# Fitting a minibinder to a bacterial MaoC-like domain

The site on this bacterial MaoC-like domain-containing protein posed a mixed chemical problem. It combined a β-strand offering backbone hydrogen bonds, helices with nonpolar faces, and scattered lysines and arginines. A 63-residue minibinder had to accommodate all three in one pose.

Target sequence: MVWSSQCSAARPSSTRRETTMPLTYDSFKEGDALPELKKAPGVTQLVKYAAGGGDFNPLHHDFAFPQSKALGSIIIHGRFKYAALGELVSNWLDHGGRIKKLSCQYRGMDLPDNEMTLGGTVKRKWEEGGERLAELELYVNNAKGKNTTPGSAIISLEA

Starting binder sequence: GLEDLSPEEKVAKIKELEELMRKEGDFKPPPSPDASEGSMSLYINSPKVQEYFKQMMYLVLNQ

Predicted starting complex, target first:
Amino acid sequence: MVWSSQCSAARPSSTRRETTMPLTYDSFKEGDALPELKKAPGVTQLVKYAAGGGDFNPLHHDFAFPQSKALGSIIIHGRFKYAALGELVSNWLDHGGRIKKLSCQYRGMDLPDNEMTLGGTVKRKWEEGGERLAELELYVNNAKGKNTTPGSAIISLEA
Amino acid sequence: GLEDLSPEEKVAKIKELEELMRKEGDFKPPPSPDASEGSMSLYINSPKVQEYFKQMMYLVLNQ
């Protein structure tokens, strides 16, 4: 019995989503899904971001603010969600290419300490001007599975 | 480097990077970071803009 699969795996604590091989143009097809990325930043993280002098909108730090009281919470910064979509795509690329465009729309609010699930699919692939390109459709789903932040990216593959 | 910045310095650097990306590239931050109808878009059209974008992502994600 090769259960001594303890040999198989001095897995560092990260364990679940290690992609160590650069993405290549021929390694994926239209319709393929990106590996999902999960984030649940806490209230402390949001407050640190606001306290650094960058964003004084009370929706990000003041539970007594009228809109926050109506929601029963403060909300995650749009910039954080945009950066996390960049991380999602960069993780998938794994140094196999670069992002040429990244965009998103803030259609819904996400709450601290609630899990956001980021993902996407390959909308199309094409070659143009010597470049190997793909367009991705992206999402940030809240804990109830609603897409709060539709996005897109255009990537270029090295190989 | 970036890991040595205080929280206040990190936020100031993010603002600096966004301004550099606006000047050097085609960066359109949302009208308000908290706006439910806002958007954010960046065309990464040069090695400079790519470097600014990577630094900004690092700082935003590692608060």
């Amino acid at each position: 019995m090769v259960w001594s699969s303890q040999c198989s795996a001095a897995r560092p604590s990260s364990t679940r989503r290690e992609t160590t091989m650069p993405l290549t143009y021929d390694s994926f097809k239209e319709g393929d899904a990106l590996p999902e990325l999960k984030k649940a930043p806490g209230v402390t993280q949001l407050v640190k971001y606001a306290a650094g002098g960058g964003d004084f909108n009370p929706l990000h730090h003041d539970f007594a603010f009228p809109q926050s009281k109506a929601l029963g919470s403060i909300i995650i910064h749009g910039r954080f969600k945009y950066a996390a979509l960049g991380e999602l795509v960069s993780n998938w690329l794994d140094h196999g290419g670069r992002i040429k465009k990244l965009s998103c729309q803030y259609r819904g609010m996400d709450l601290p300490d609630n899990e956001m699930t980021l993902g996407g699919t390959v909308k199309r692939k094409w070659e143009e001007g010597g470049e190997r390109l793909a367009e991705l459709e992206l999402y940030v789903n809240n804990a109830k599975g609603k897409n709060t932040t539709p996005g897109s990216a255009i990537i270029s593959l090295e190989a | 480097g970036l890991e040595d910045l205080s929280p206040e310095e990190k936020v100031a650097k993010i603002k600096e990077l966004e301004e550099l990306m606006r000047k050097e590239g085609d960066f359109k931050p949302p009208p308000s970071p908290d706006a439910s109808e806002g958007s954010m878009s960046l065309y990464i059209n040069s090695p400079k803009v790519q470097e600014y974008f990577k630094q900004m992502m690092y700082l935003v994600l590692n608060q």

All structures and outcomes described here were computed, and none was measured in an experiment. Each design was made from and compared with the parent sequence, meaning the best one up to that point. Mutations always refer to the binder.

## The two helices and the tail

Judged against the starting sequence, p.Val11Ala conferred improved predicted binding. In the binder's first helix, Val11 had rested on target Gly52. Alanine instead allowed a backbone hydrogen bond to that glycine, while binder Pro7, Lys10 and Ile14 gained contact with target Ala51, Gly52 and Arg79, respectively. The smaller side chain probably let the helix settle closer. This design became the parent sequence.

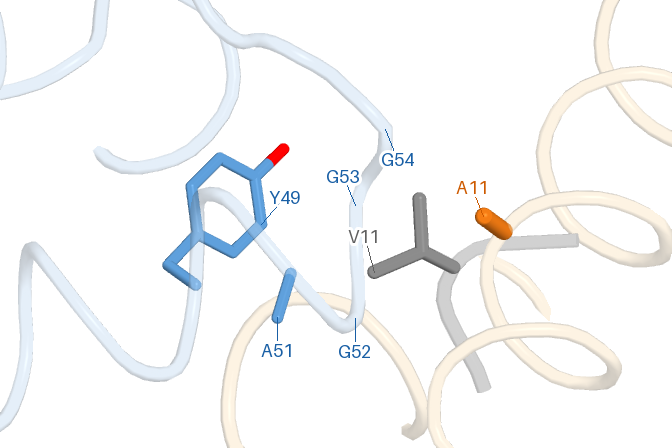
Close-up of p.Val11Ala near target Ala51, Gly52 and Gly53, with the old side chain gray, the new one orange and target residues blue. In every panel, a dashed line is a polar contact in that particular model; the text goes by what most predictions agree on, which may be fewer bonds.

The mutation p.Phe53Leu merited a look because it impaired predicted binding. Phe53, in the second helix, had lain against target Leu102, whereas leucine only grazed target Tyr82. The new contacts of binder Pro7, Lys10 and Ile14 also disappeared. Leucine was presumably too short to fill the space occupied by the ring.

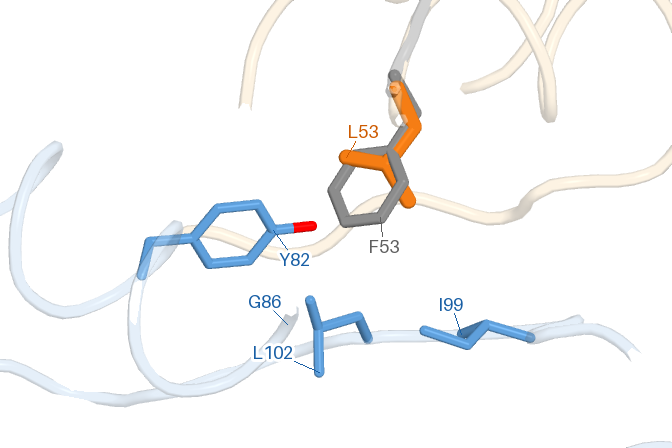
Close-up of p.Phe53Leu with target Tyr82, Gly86, Ile99 and Leu102.

With p.Ser41Gly/p.Gln63Val, the binder's modelled hold became much looser. Ser41, in the binder's strand, had sat against target Ser103, which glycine scarcely reached. At the tail, valine retained Gln63's contacts with target Lys48 and Tyr49 but lost its packing and hydrogen bond with target Gly52. Either a more flexible strand or the missing amide could have been responsible.

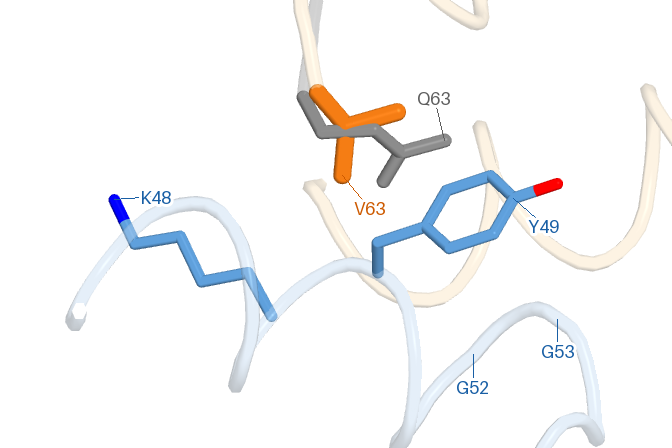
Close-up of p.Gln63Val with target Lys48, Tyr49, Gly52 and Gly53.

The effect of p.Ala11Trp/p.Leu61Arg on predicted binding was severely detrimental, and the complex could not be modelled with confidence. Ala11 had approached the target backbone closely, and Leu61, in the second helix, had nestled among target Phe80, Ala83, Ala84 and Glu87. Bulk at the former site and charge at the latter were both plausible causes.

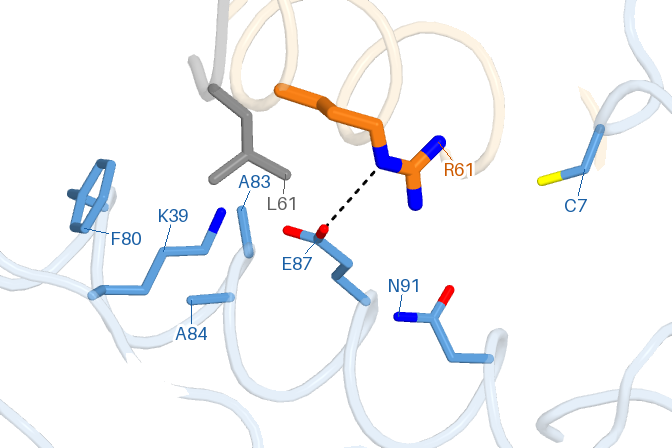
Close-up of p.Leu61Arg with target Phe80, Ala83, Ala84 and Glu87.

Relative to the parent sequence, p.Ala35Arg/p.Leu61Asn conferred greatly diminished predicted binding. Loop position 35 had no stable contact before or after. Asn61 gave up leucine's packing and merely brushed target Lys39 and Glu87, while the pose shifted and Ala11 lost its hydrogen bond. A small polar amide probably suited this mostly nonpolar patch poorly, although it was not tested alone.

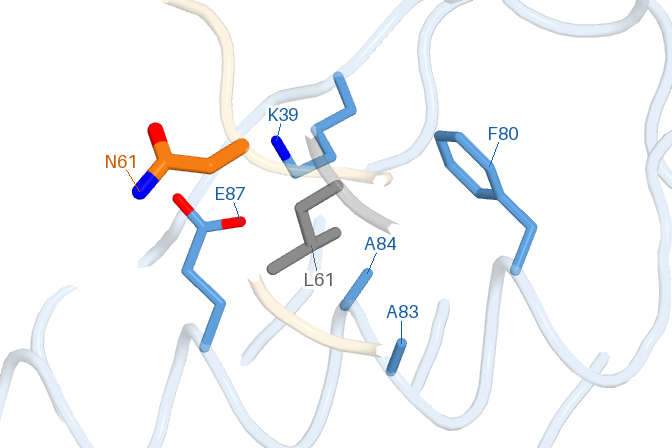
Close-up of p.Leu61Asn with target Lys39, Phe80, Ala83, Ala84 and Glu87.

The pair p.Lys54Tyr/p.Met56Tyr merited a look because it improved predicted binding. In the second helix, Lys54 had lacked a steady partner, and Tyr54 lightly touched target Ser90. Met56 had packed against target Arg79 and Tyr82, but Tyr56 only skimmed Arg79. A few contacts elsewhere were lost as well, so the interface did not explain the gain. Both tyrosines were carried forward in the new parent sequence.

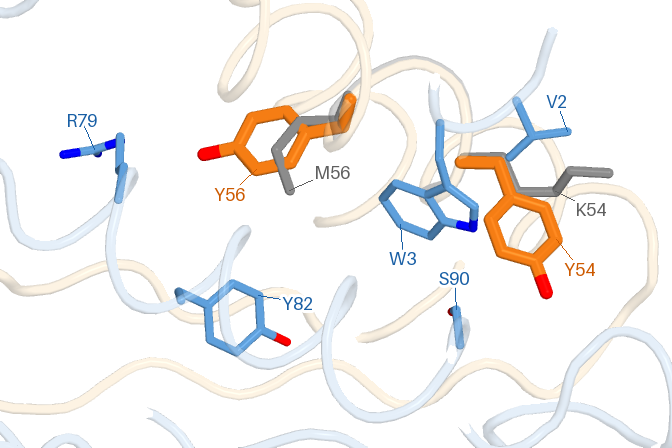
Close-up of p.Lys54Tyr/p.Met56Tyr with target Trp3, Arg79, Tyr82 and Ser90.

## The strand and its surroundings

Under p.Glu18Gln/p.Ser39Asp, the modelled hold was looser. Glu18, in the first helix, had formed a salt bridge with target Arg79, which glutamine reduced to a hydrogen bond. In the strand, Asp39 lay against target Gln105 just as serine had. The lost charge pair was the likelier cause, though the aspartate may have contributed.

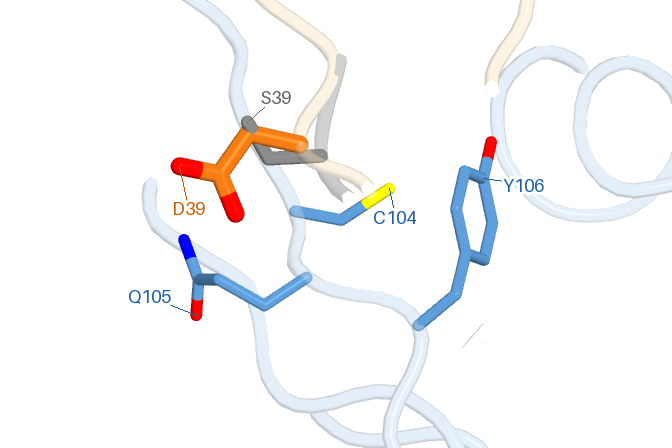
Close-up of p.Ser39Asp with target Cys104, Gln105 and Tyr106.

The predicted effect of p.Ala11Gly/p.Leu42Val was detrimental. Gly11 lost the hydrogen bond to target Gly52, and binder Gln63 also lost its packing there. In the strand, Val42 preserved leucine's backbone hydrogen bonds to target Tyr82 and Leu102. Glycine tends to destabilize helices, which could explain why going smaller than alanine did not help, but a cost from valine could not be excluded.

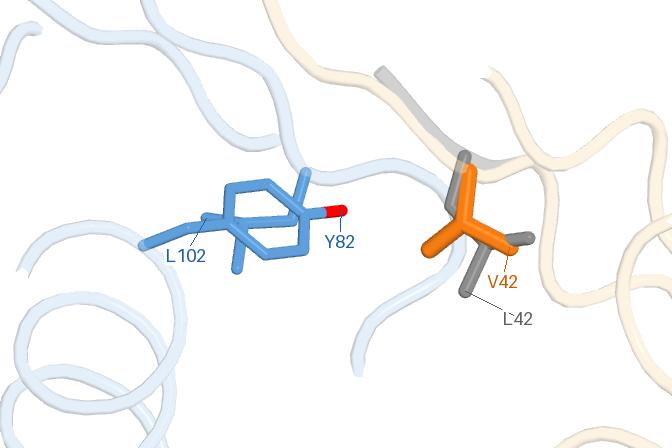
Close-up of p.Leu42Val with target Tyr82 and Leu102.

Judged against the parent sequence, p.Phe53Tyr conferred sharply diminished predicted binding. Phe53 had by then been contacting target Tyr82, Gly86 and Leu102, and tyrosine kept only Leu102. The added hydroxyl probably found neither room nor a polar partner. Together with the leucine variant, this suggested a pocket closely matched to phenylalanine.

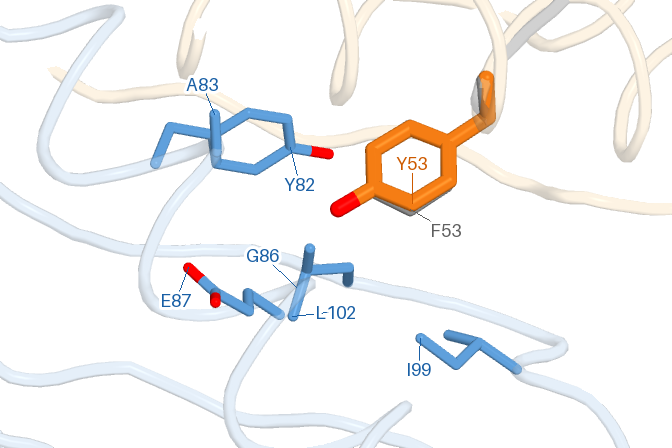
Close-up of p.Phe53Tyr with target Tyr82, Gly86 and Leu102.

The mutation p.Pro33Arg merited a look because it left predicted binding about where it was. Pro33, in the loop preceding the strand, had packed against target Asn57 and hydrogen-bonded to it through the backbone. Arginine made only glancing contact, so those interactions apparently contributed little. The parent sequence was retained.

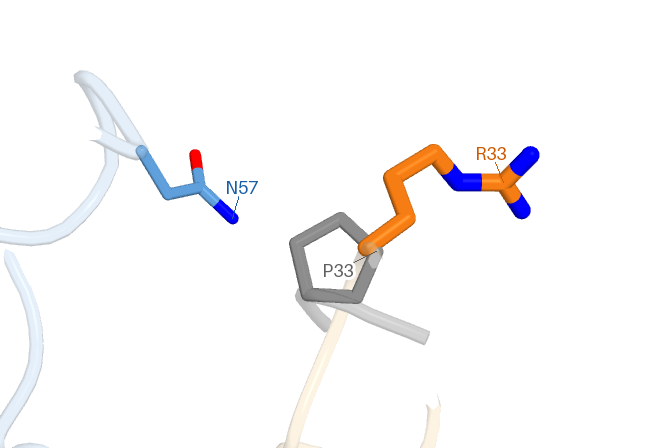
Close-up of p.Pro33Arg with target Asn57.

With p.Glu18Leu/p.Tyr43Glu, the modelled hold loosened. Leu18 could not form the salt bridge to target Arg79. In the strand, Glu43 still lay against target Lys101 but lost tyrosine's hydrogen bond without forming a salt bridge. Both designs that removed the charge at position 18 thus fared worse, although each carried another mutation.

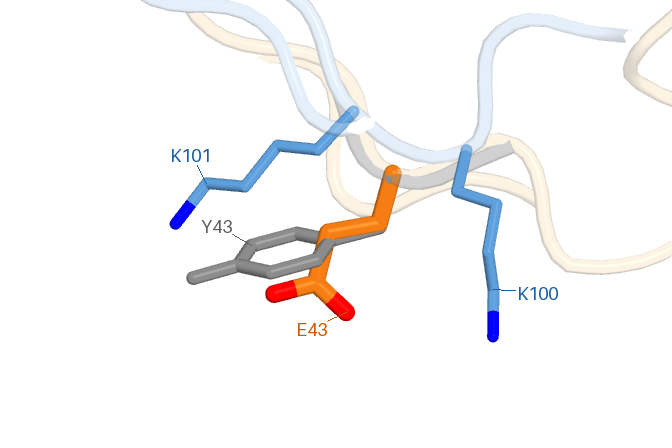
Close-up of p.Tyr43Glu with target Lys100 and Lys101.

The effect of p.Leu61Tyr on predicted binding was strongly detrimental. Tyrosine kept leucine's contacts with target Phe80, Ala83, Ala84 and Glu87, and added hydrogen bonds to target Lys39 and Glu87. The contacts therefore did not explain the loss. As with arginine and asparagine, the site may simply have fitted a medium-sized aliphatic group better.

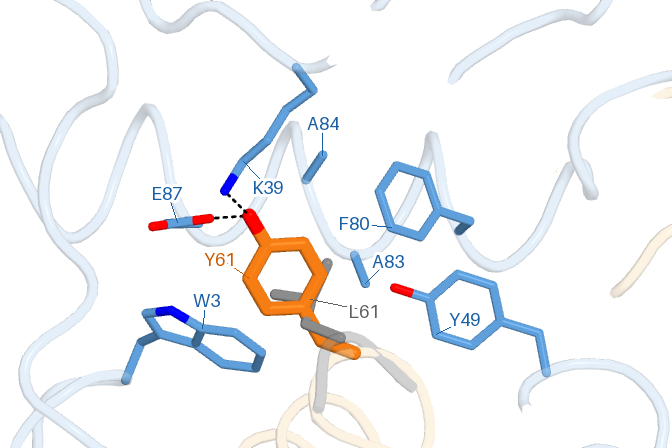
Close-up of p.Leu61Tyr with target Lys39, Phe80, Ala83, Ala84 and Glu87.

Compared with the parent sequence, p.Pro29Met/p.Tyr43Asp conferred improved predicted binding. Loop residue Pro29 had hardly reached target Arg79, whereas methionine packed against it, and binder Met40 lost its contact there. Asp43 replaced tyrosine's hydrogen bond and packing at target Lys101 with a salt bridge. Either the new packing or the charge pair could have helped, and both mutations entered the parent sequence.

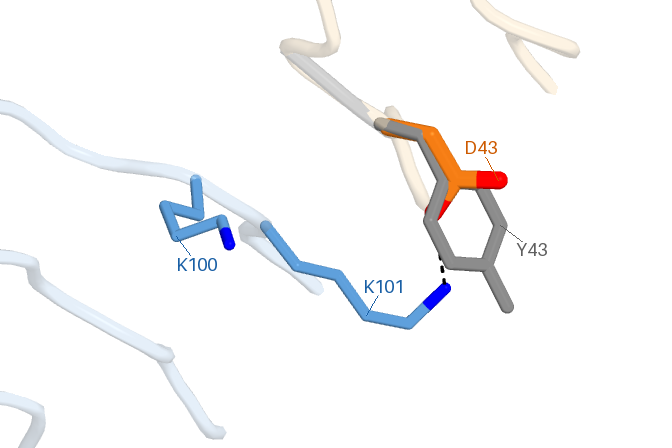
Close-up of p.Tyr43Asp with target Lys100 and Lys101.

## The glycine-rich patch and the ends of the strand

The pair p.Ile14Ala/p.Gln63Tyr merited a look because it impaired predicted binding. In the first helix, Ala14 lost isoleucine's light touch on target Gly52 and Gly53. At the tail, Tyr63 kept glutamine's packing and extended it to Gly53, but binder Lys10 left Gly52. The ring may have crowded this patch, or the smaller alanine may have left the helix less well supported.

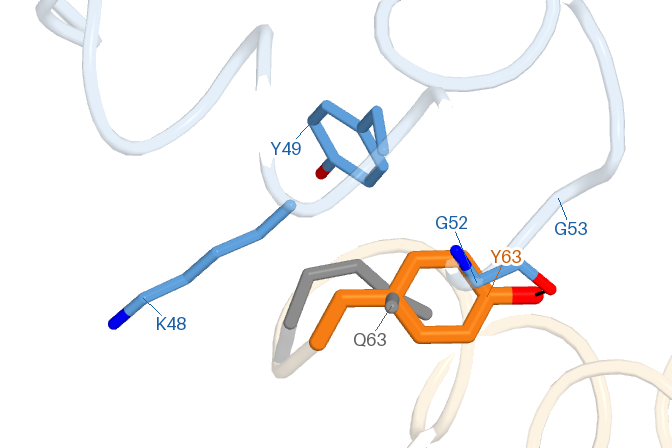
Close-up of p.Gln63Tyr with target Lys48, Tyr49, Gly52 and Gly53.

With p.Ile44Trp, the modelled hold became far looser. Just beyond the binder's strand, Ile44 had packed on target Ile99 and Lys100, with backbone hydrogen bonds to target Arg98 and Lys100. Tryptophan spread onto target Lys101 and Leu102 but lost the bond to Arg98. Its bulk probably pried the backbone away from that partner.

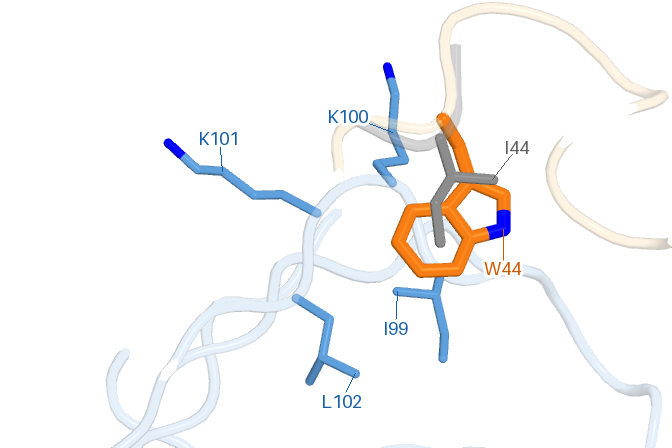
Close-up of p.Ile44Trp with target Ile99, Lys100, Lys101 and Leu102.

The predicted effect of p.Glu37Asp/p.Asp43Glu was essentially neutral. Loop residue 37 lost its backbone hydrogen bond to target Tyr106, while Glu43 preserved the salt bridge to target Lys101 and added packing. Either acid seemed acceptable at position 43, unless opposing effects had cancelled, which cast suspicion on Leu18 in the earlier Glu43 design. The parent sequence stayed unchanged.

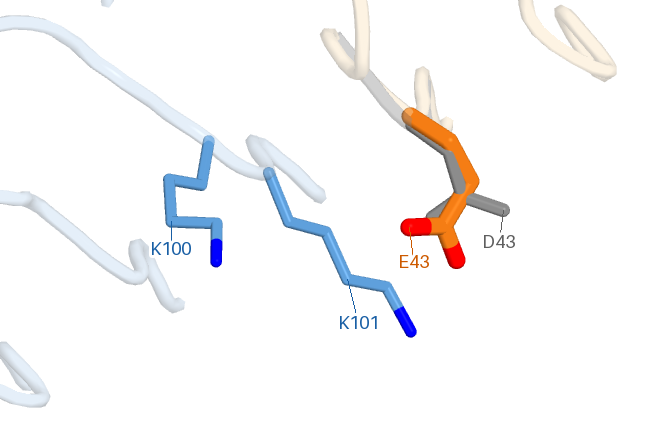
Close-up of p.Asp43Glu with target Lys100 and Lys101.

Judged against the parent sequence, p.Ser39Met/p.Ile44Tyr conferred greatly diminished predicted binding. Met39 rested on target Gln105 as serine had. Tyr44 behaved like tryptophan, reaching target Lys101 and Leu102 while losing the backbone bond to target Arg98. The repeated pattern pointed to the aromatic ring, although methionine's effect was not isolated.

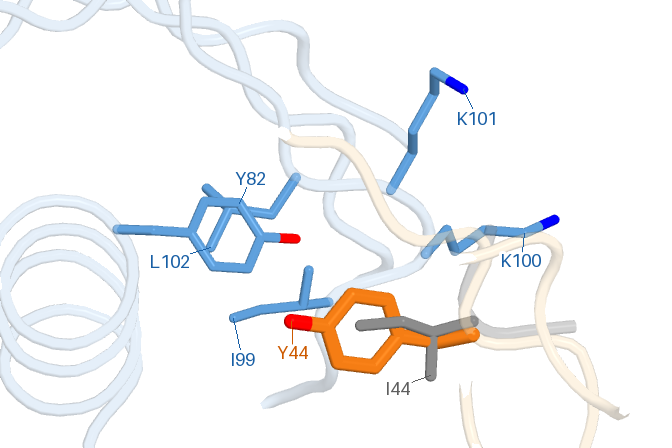
Close-up of p.Ile44Tyr with target Ile99, Lys100, Lys101 and Leu102.

The pair p.Met40Phe/p.Glu51Val merited a look because it severely impaired predicted binding. In the strand, Phe40 kept methionine's packing on target Tyr82 and Tyr106 and its backbone bond to target Cys104, and also reached target Arg79. However, the pose shifted and binder Leu42 lost its hydrogen bond to Tyr82. Position 51, in the second helix, had no steady contact either way. The rigid ring may have displaced the strand, or valine may have weakened the helix.

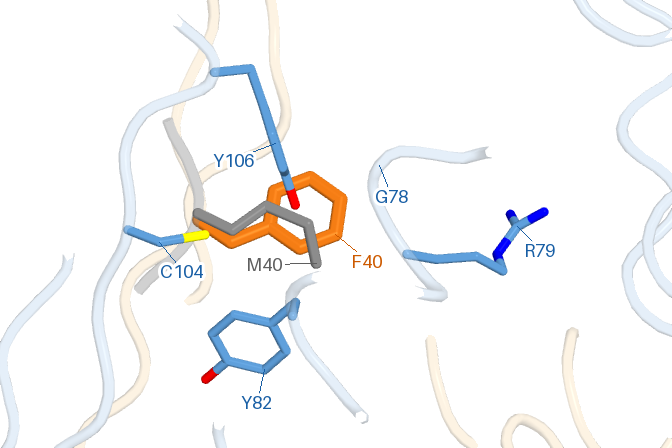
Close-up of p.Met40Phe with target Arg79, Tyr82, Cys104 and Tyr106.

## What the target favored

The best design carried p.Val11Ala/p.Pro29Met/p.Tyr43Asp/p.Lys54Tyr/p.Met56Tyr. Its predicted binding was far better than that of the starting sequence, and its interface was modelled with confidence. In that model, binder Tyr54, Met57 and Tyr58 also packed against target Trp3.

Final binder sequence: GLEDLSPEEKAAKIKELEELMRKEGDFKMPPSPDASEGSMSLDINSPKVQEYFYQYMYLVLNQ

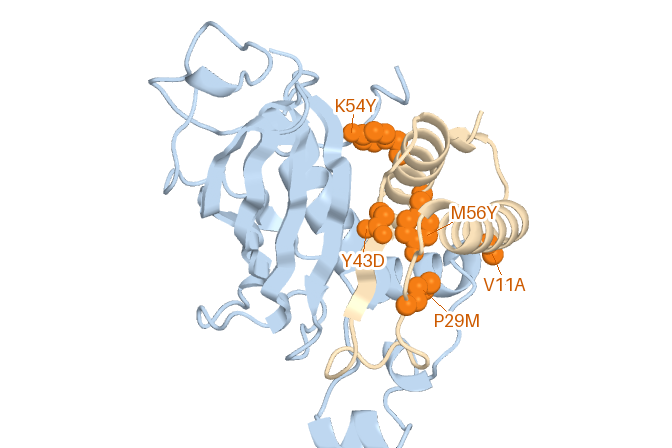
The whole final complex, with the target pale blue, the binder pale orange and side chains that differ from the start as orange spheres.

The predictions favored a binder whose residues 37 to 44 ran along target Arg98 to Tyr106, secured by backbone hydrogen bonds, with isoleucine at position 44 and, less certainly, methionine at 40. The second helix fared best with Phe53 against target Tyr82, Gly86 and Leu102, and Leu61 against target Phe80, Ala83 and Ala84. Alanine at position 11 suited the close approach to target Gly52. Acids at binder positions 18 and 43 complemented target Arg79 and Lys101, though that evidence came from paired mutations, as did the support for Met29, Tyr54, Tyr56 and Gln63.

The models argued against large aromatics at position 44, polar or bulky groups at 61, and either shrinking Phe53 or adding a hydroxyl to it. They favored side chains that fitted the available space and preserved the backbone hydrogen bonds over those that merely touched more of the target.